# Designing a minibinder against a Clostridium GDSL-type esterase

How does a small protein hold on to a surface made largely of side chains that are comfortable in water? The site on this target, a GDSL-type esterase/lipase family protein from Clostridium, offered helices and a loop rich in serine, asparagine and charged residues, with a few leucines among them. Covering polar groups costs them their water, and a binder has to repay that cost through packing, hydrogen bonds or salt bridges.

Target sequence: MNIVCIGDSLTKGYGVNPSKCWVSMLKDSLNMPMVNKGVIGDTSSGILSRFSRDVKKEETSKVIIMCGTNDALLNRNMKNVFKNINLMLSEATENGITPVILFPPKIVKDLAFERWDKKVDYDKSEELLNTLKSLLLDLSREKDIQFIDLSELMPAEPQYYSDGIHFNDLGNEFVFNILKDKLA

Starting binder, a helical chain of 65 residues: GVSEEELREAHVEALDRFEENDEAYSEIAEQFRSARENEAKARLYVRLARGEIDLEEFKRLIEAA

The two are predicted to dock like this:
Amino acid sequence: MNIVCIGDSLTKGYGVNPSKCWVSMLKDSLNMPMVNKGVIGDTSSGILSRFSRDVKKEETSKVIIMCGTNDALLNRNMKNVFKNINLMLSEATENGITPVILFPPKIVKDLAFERWDKKVDYDKSEELLNTLKSLLLDLSREKDIQFIDLSELMPAEPQYYSDGIHFNDLGNEFVFNILKDKLA
Amino acid sequence: GVSEEELREAHVEALDRFEENDEAYSEIAEQFRSARENEAKARLYVRLARGEIDLEEFKRLIEAA
């Protein structure tokens, strides 16, 4: 009966009080059986490597997978990121667990340049995330997997982010409101 | 034996090392699930990550394990 959210800092709730993370809000406000398996800084390879441990729990019925932002920020090969996510989806379905792809939001590039890392090529990161999205959309249609696209549903505006990458309180609340309808 | 955390770390290290070799990356990514239940395969991941064996040795040995 558990819904496991596996991902990186965007899932973990970096930079906000735990009660303000969108995962916690779904759990506390809607009594959803959420389990947060976000790890700050993780890439798709890190998430893949712990997927079985963190997801194959007694009573786990659904897994929400959000990754790719750190891979894109690191200029990683999106074919490899796609492969890692596809392996996660296969493991979930083979174990009777319903996977959901939660595609990460856009990076607010000017804010990230100013507040996160001046050495990152954010135009390239955006291009990589768009490439990954196209691959995952095709896969989600082929495998009939729910795809929730925060890059389209979440405003790419500074008021929702602490540093252009990580959600602040308002951003987490916005994500919570999107997901309460999509995951019902 | 190889702990679950050692195996996880070795897998990430191996994937990162072969990031620019699509074929190697896919092979390393695909073999991981069986290594969680096979000590001999798990040790091969650790040796690969440490550079003690190369990819061709890894592929040969993991097929035999």

All structures and binding effects here were computed, not measured, and could be mistaken. Each trial altered the best binder so far, called the parent, and was judged against it.

## Trial 1: Asparagine in place of Asp22, tyrosine in place of Arg33

The modelled interface deteriorated sharply, and the variant could not be placed reliably. In the parent's second helix, Asp22 had hydrogen-bonded to target Asn77, and Arg33 had packed against target Glu91 and formed a salt bridge with Glu94. Both changes removed a charge, and either could have been responsible.

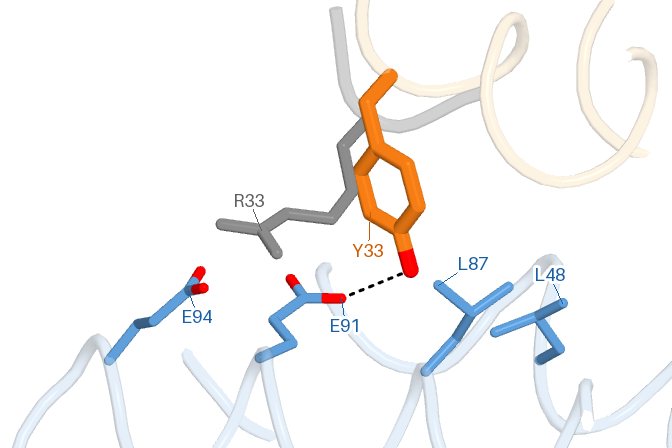
Tyrosine in place of Arg33 near target Glu91 and Glu94, with the old side chain gray, the new one orange and target residues blue. The close-ups each come from a single predicted structure, whose polar contacts are dashed; a bond that most other predictions lack is treated as absent in the text.

## Trial 2: Asparagine in place of Tyr25, phenylalanine in place of Glu30

This pair was predicted to bind far worse, with no dependable binding geometry. Tyr25 had lain against target Asn80 and Asn84, hydrogen-bonding to the latter, while Glu30 had paired with target Lys83 and touched Leu87. A broad ring and a salt bridge disappeared together from the second helix, so their costs could not be separated.

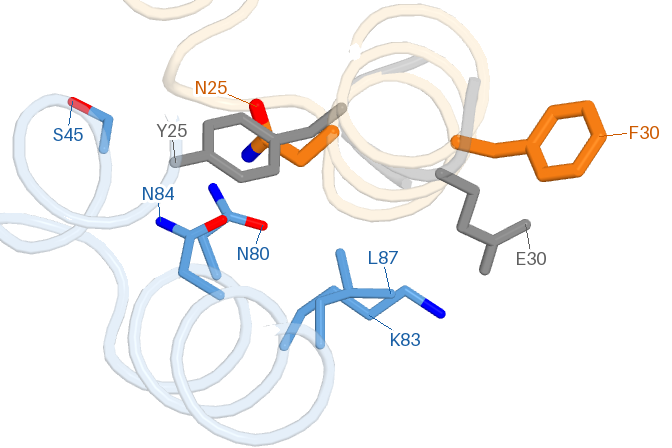
Asn25 and Phe30 overlaid on the parent's pose, near target Asn80, Lys83, Asn84 and Leu87.

## Trial 3: Leucine in place of His11

The modelled interface improved greatly, and this variant became the parent. From the first helix, histidine had packed against target Leu48 and hydrogen-bonded to Ser49. Leucine gave up the bond and packed against both. A nonpolar side chain probably suited Leu48 better and was cheaper to take out of water. The gain came even though binder Leu15 lost contact with target Ser45 and binder Arg36 approached the similarly charged target Lys56.

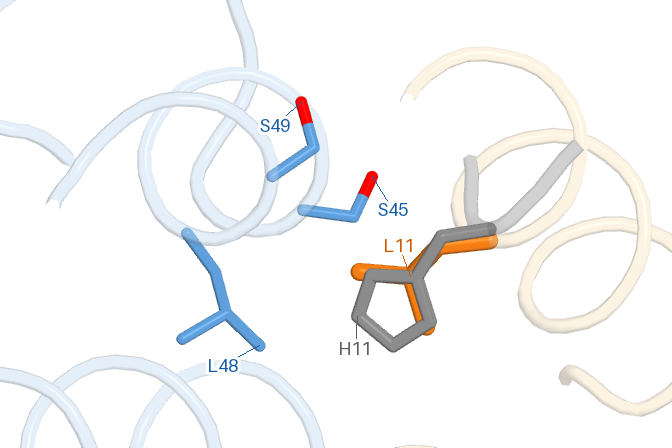
Leucine in place of His11, with target Ser45, Leu48 and Ser49.

## Trial 4: Alanine in place of Leu11, glutamine in place of Glu30

The variant was predicted to bind worse and was set aside. Alanine only grazed target Ser49 and no longer reached Leu48, while neutral glutamine lost the salt bridge to target Lys83 and scarcely met Leu87. Binder Ser26 also lost a hydrogen bond to Lys83, although binder Leu15 regained target Ser45. Lost packing, lost charge pairing or both could explain the decline.

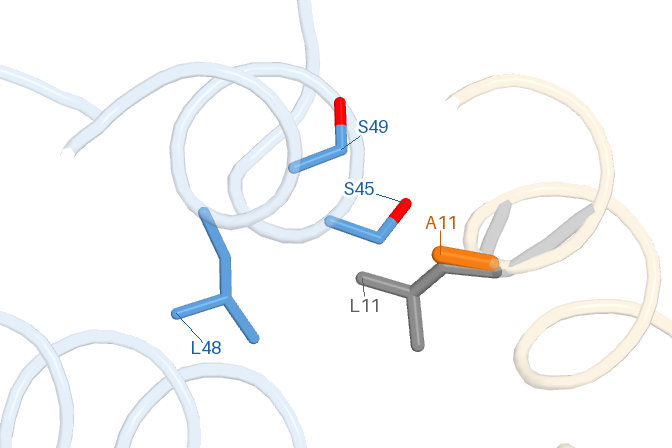
Alanine in place of Leu11, with target Ser45, Leu48 and Ser49.

## Trial 5: Arginine in place of Glu4

This change was predicted to be highly damaging. Near the start of the parent's first helix, Glu4 had formed a salt bridge with target Lys57, whereas arginine merely brushed target Arg53. The reversal probably replaced attraction with repulsion at this positively charged edge of the site.

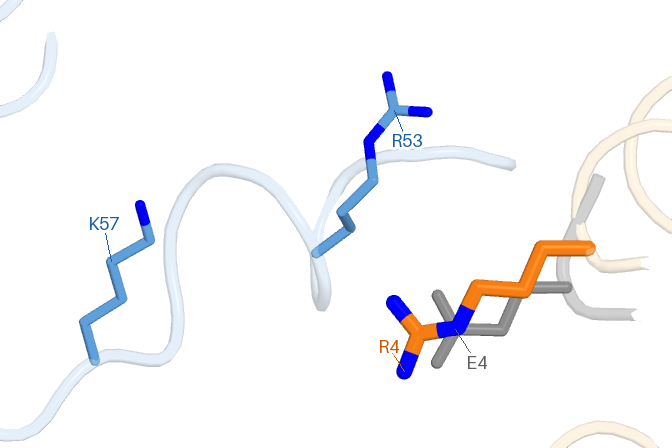
Arginine in place of Glu4, with target Arg53 and Lys57.

## Trial 6: Aspartate in place of Glu19, asparagine in place of Tyr25

Predicted binding was much worse, and the binder's position became uncertain. Glu19, in the loop between the first two helices, had packed against target Arg76 and hydrogen-bonded to Asn80 and the backbone of Asn77. Aspartate kept the charge with less reach. Losing the ring at position 25, as in trial 2, was a plausible cause, though neither trial isolated it.

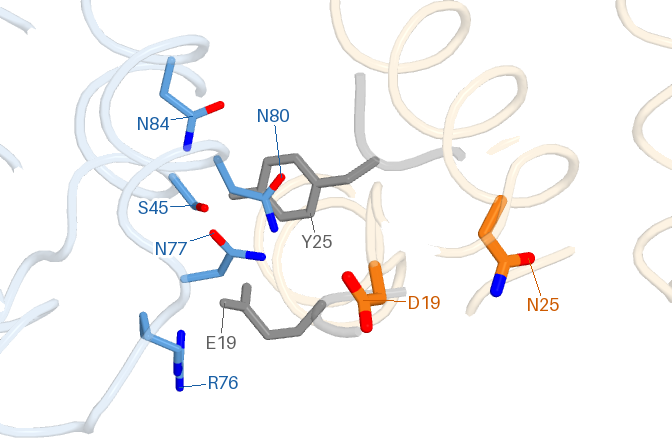
Asp19 and Asn25, with target Arg76, Asn77, Asn80 and Asn84.

## Trial 7: Phenylalanine in place of Tyr25, leucine in place of Arg36

Together these were predicted to be advantageous, and both were carried forward. Phenylalanine kept the packing against target Asn80 and Asn84 without tyrosine's hydrogen bond, suggesting that the ring mattered more than the hydroxyl.

Further along the second helix, Arg36 had packed against target Ser52 and paired with Glu91, but had also sat near Lys56. Leucine shed both the attraction and the repulsion and only skimmed Ser52. Binder Leu15 and Ser26 gained packing against target Ser45 and Lys83, respectively. Neither change could be credited alone.

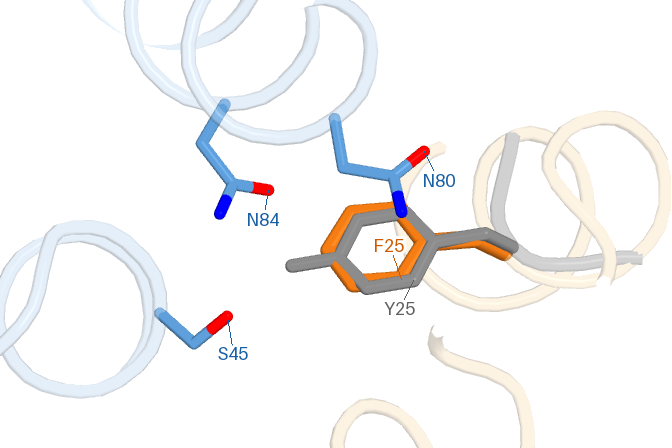
Phenylalanine in place of Tyr25, with target Ser45, Asn80 and Asn84.

## Trial 8: Glutamate in place of Asp16, tryptophan in place of Phe32

The modelled interface deteriorated severely, and the binder shifted on the target. Asp16 in the first helix had formed a salt bridge with target Arg76, and Phe32 in the second had rested against target Ser49. Neither replacement held a steady contact, and binder Leu15 left target Ser45. Both kept their chemical character but grew, so a poorer fit at either position may have displaced the binder.

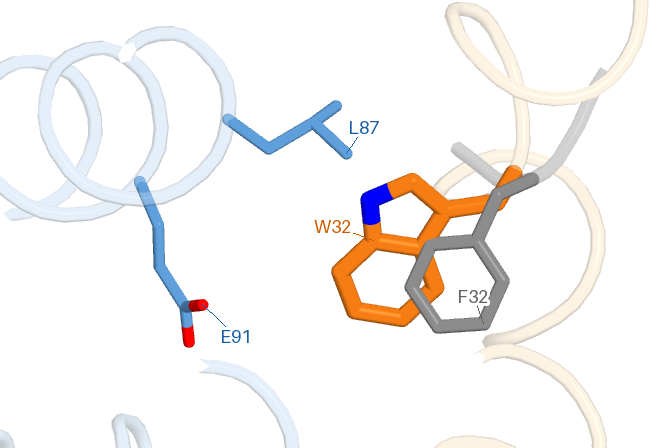
Tryptophan in place of Phe32 near target Leu87 and Glu91, with the parent overlaid on the variant's pose.

## Trial 9: Glutamine in place of Asp22

The prediction was for far worse binding, with no trustworthy placement. In this parent, Asp22 had only lightly touched target Asn77, Lys79 and Asn80, contacts too faint to explain so large a loss. Its negative charge may have mattered, either near Lys79 or in stabilizing the start of the binder's second helix.

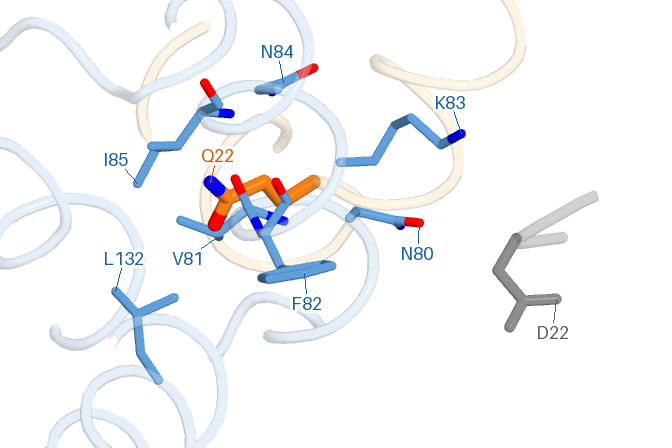
Glutamine in place of Asp22, overlaid on the parent's pose, with target Asn80, Lys83 and Asn84.

## Trial 10: Aspartate in place of Glu19, tyrosine in place of Phe25

The pair was predicted to be tolerated, with little net effect, and the parent was retained. Aspartate kept hydrogen bonds to target Asn77 and Asn80 and packed against Asn77 instead of Arg76. Tyrosine restored the hydrogen bond to target Asn84 without evident benefit. That the shorter acid was acceptable here pointed further toward Asn25 as the difficulty in trial 6.

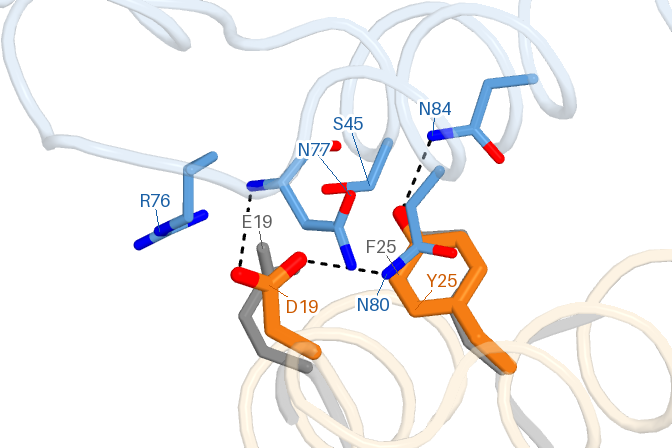
Asp19 and Tyr25, with target Arg76, Asn77, Asn80 and Asn84.

## Trial 11: Methionine in place of Arg8, glutamate in place of Arg33

These changes were predicted to be very damaging and left the arrangement of the complex unresolved. Arg8 in the first helix had packed against target Ser49 and Arg50, despite the nearby positive charge of Arg53. Glutamate at position 33 put an acid where arginine had met target Glu91 and Glu94. Repulsion there was a likely contributor, but the loss of Arg8 may also have counted.

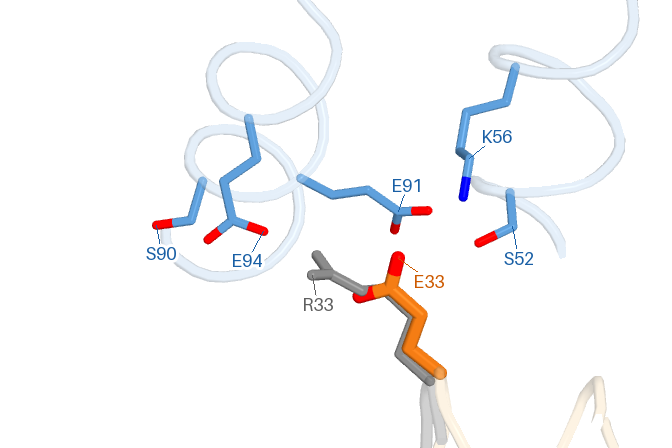
Glutamate in place of Arg33, overlaid on the parent's pose, with target Lys56, Glu91 and Glu94.

## Trial 12: Alanine in place of Val12

The modelled interface deteriorated drastically, leaving no convincing pose. Val12 in the first helix had made only glancing contact with target Ser45, Gly46 and Ser49, which hardly accounted for the result. Its branched side chain may have filled space over these small residues that alanine left open.

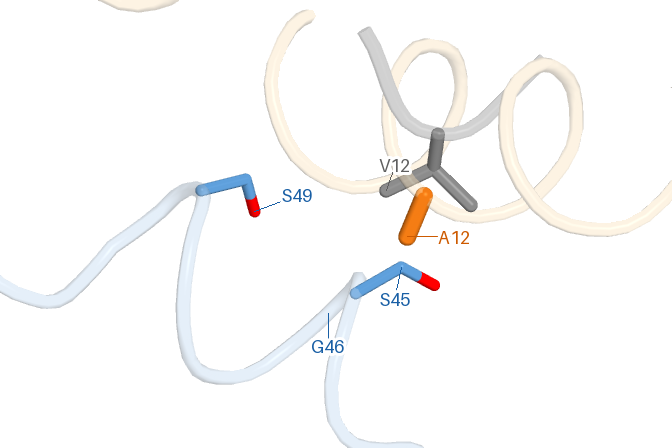
Alanine in place of Val12, with target Ser45, Gly46 and Ser49.

## Trial 13: Methionine in place of Leu36

The variant was predicted to bind much worse and could not be positioned with confidence. Leucine had only skimmed target Ser52. Methionine is also nonpolar, though longer and more flexible, and the contacts offered no explanation for the loss.

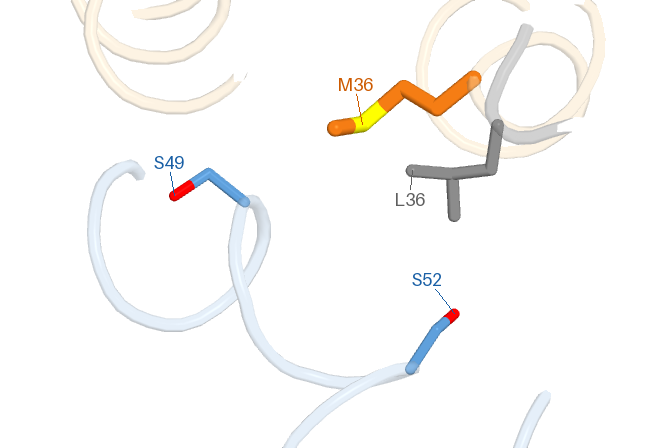
Methionine in place of Leu36, overlaid on the parent's pose, with target Ser49 and Ser52.

## Trial 14: Aspartate in place of Glu19, glutamate in place of Asp22

This combination was predicted to bind better and became the parent. Asp19 preserved the hydrogen bonds to target Asn77 and Asn80 and packed against both Arg76 and Asn77. Where Asp22 had made faint contact, the longer Glu22 hydrogen-bonded to Asn77 and packed against it and Lys79. Binder Val12 also settled against target Ser45.

Glutamate has about the reach of the glutamine in trial 9 but keeps the charge, consistent with a preference for an acid at position 22. The gain nevertheless belonged to the pair, since Glu22 was never tried alone.

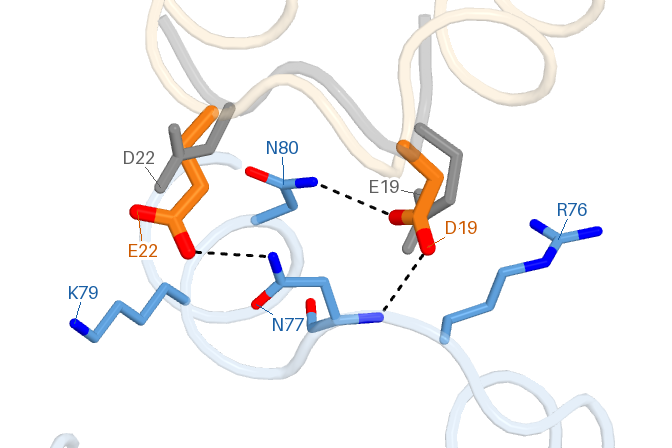
Asp19 and Glu22, with target Arg76, Asn77, Lys79 and Asn80.

## Trial 15: Histidine in place of Tyr45

Predicted binding fell steeply. At this position in the binder's third helix, neither residue made steady contact with the target, yet binder Leu11 lost its packing against target Leu48. The effect was presumably indirect, perhaps through the way the binder's helices supported one another.

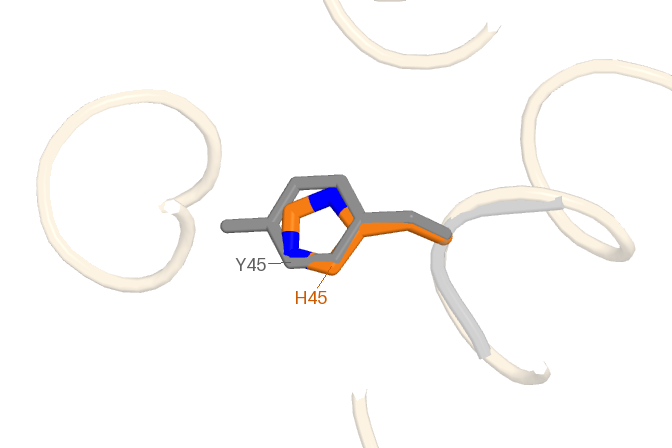
Histidine in place of binder Tyr45, with no target residue close enough to be drawn.

## Trial 16: Leucine in place of Arg8, tyrosine in place of Asp19

The modelled interface deteriorated badly, and no reliable complex emerged. Arg8 had lain along target Ser49 and Arg50, and Asp19 had hydrogen-bonded to target Asn77 and Asn80. A bulky ring may have disrupted that polar network, but the shorter reach of Leu8 could also have been costly.

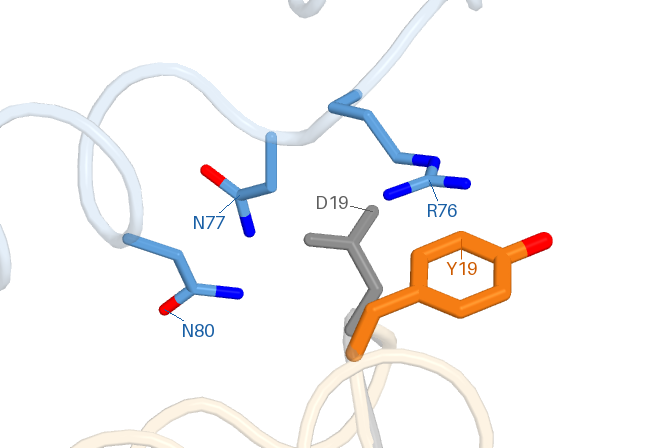
Tyrosine in place of Asp19, overlaid on the parent's pose, with target Arg76, Asn77 and Asn80.

## Trial 17: Tyrosine in place of Phe32

The change was predicted to be severely damaging, with the binder's placement left in doubt. Phenylalanine had packed against target Ser49, and tyrosine added only a hydroxyl. That group may have lacked room or a hydrogen-bonding partner. A tight space would also fit the result with tryptophan in trial 8, although that change was not isolated.

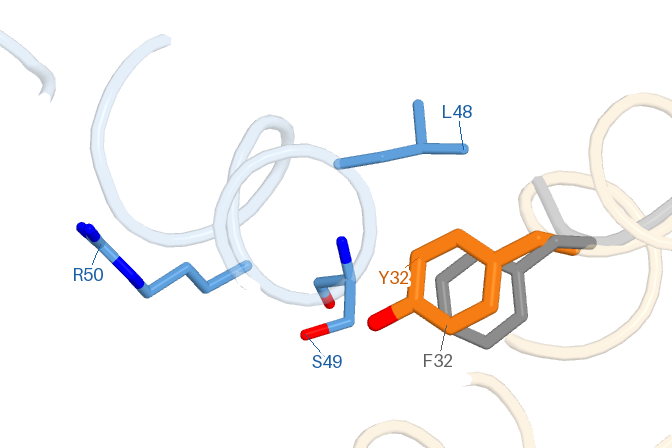
Tyrosine in place of Phe32, overlaid on the parent's pose, with target Leu48, Ser49 and Arg50.

## The resulting design and what the target wants

The best design came from trial 14 and carried Leu11, Asp19, Glu22, Phe25 and Leu36. It had a confidently modelled interface and was predicted to bind far better than the starting binder.

Final sequence: GVSEEELREALVEALDRFDENEEAFSEIAEQFRSALENEAKARLYVRLARGEIDLEEFKRLIEAA

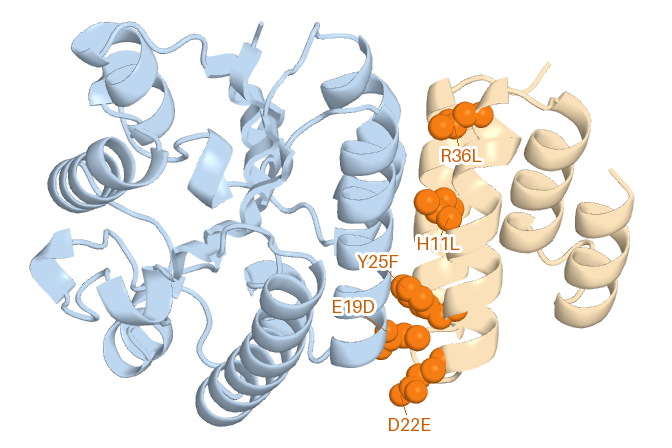
The final complex, with the target pale blue, the binder pale orange and side chains that differ from the start as orange spheres.

The predictions favored nonpolar packing over target Ser45, Leu48 and Ser49, supplied by binder Leu11, Val12, Leu15 and Phe32, with Arg8 lying alongside. Leucine in place of His11 was the clearest single gain. An aromatic ring at binder position 25 suited target Asn80 and Asn84, with or without a hydroxyl.

Around this packing, the predictions favored complementary charge, although much of the evidence came from paired changes. Binder Asp16, Asp19 and Glu22 met the target stretch from Arg76 to Asn80, Ser26 and Glu30 engaged target Lys83, and Arg33 paired with target Glu91 and Glu94.

The predictions argued against a positive charge at binder position 4, a neutral amide at 22, alanine at 12, a larger ring at 32 and methionine at 36. They also favored keeping binder Tyr45, a reminder that a residue can matter without touching the target.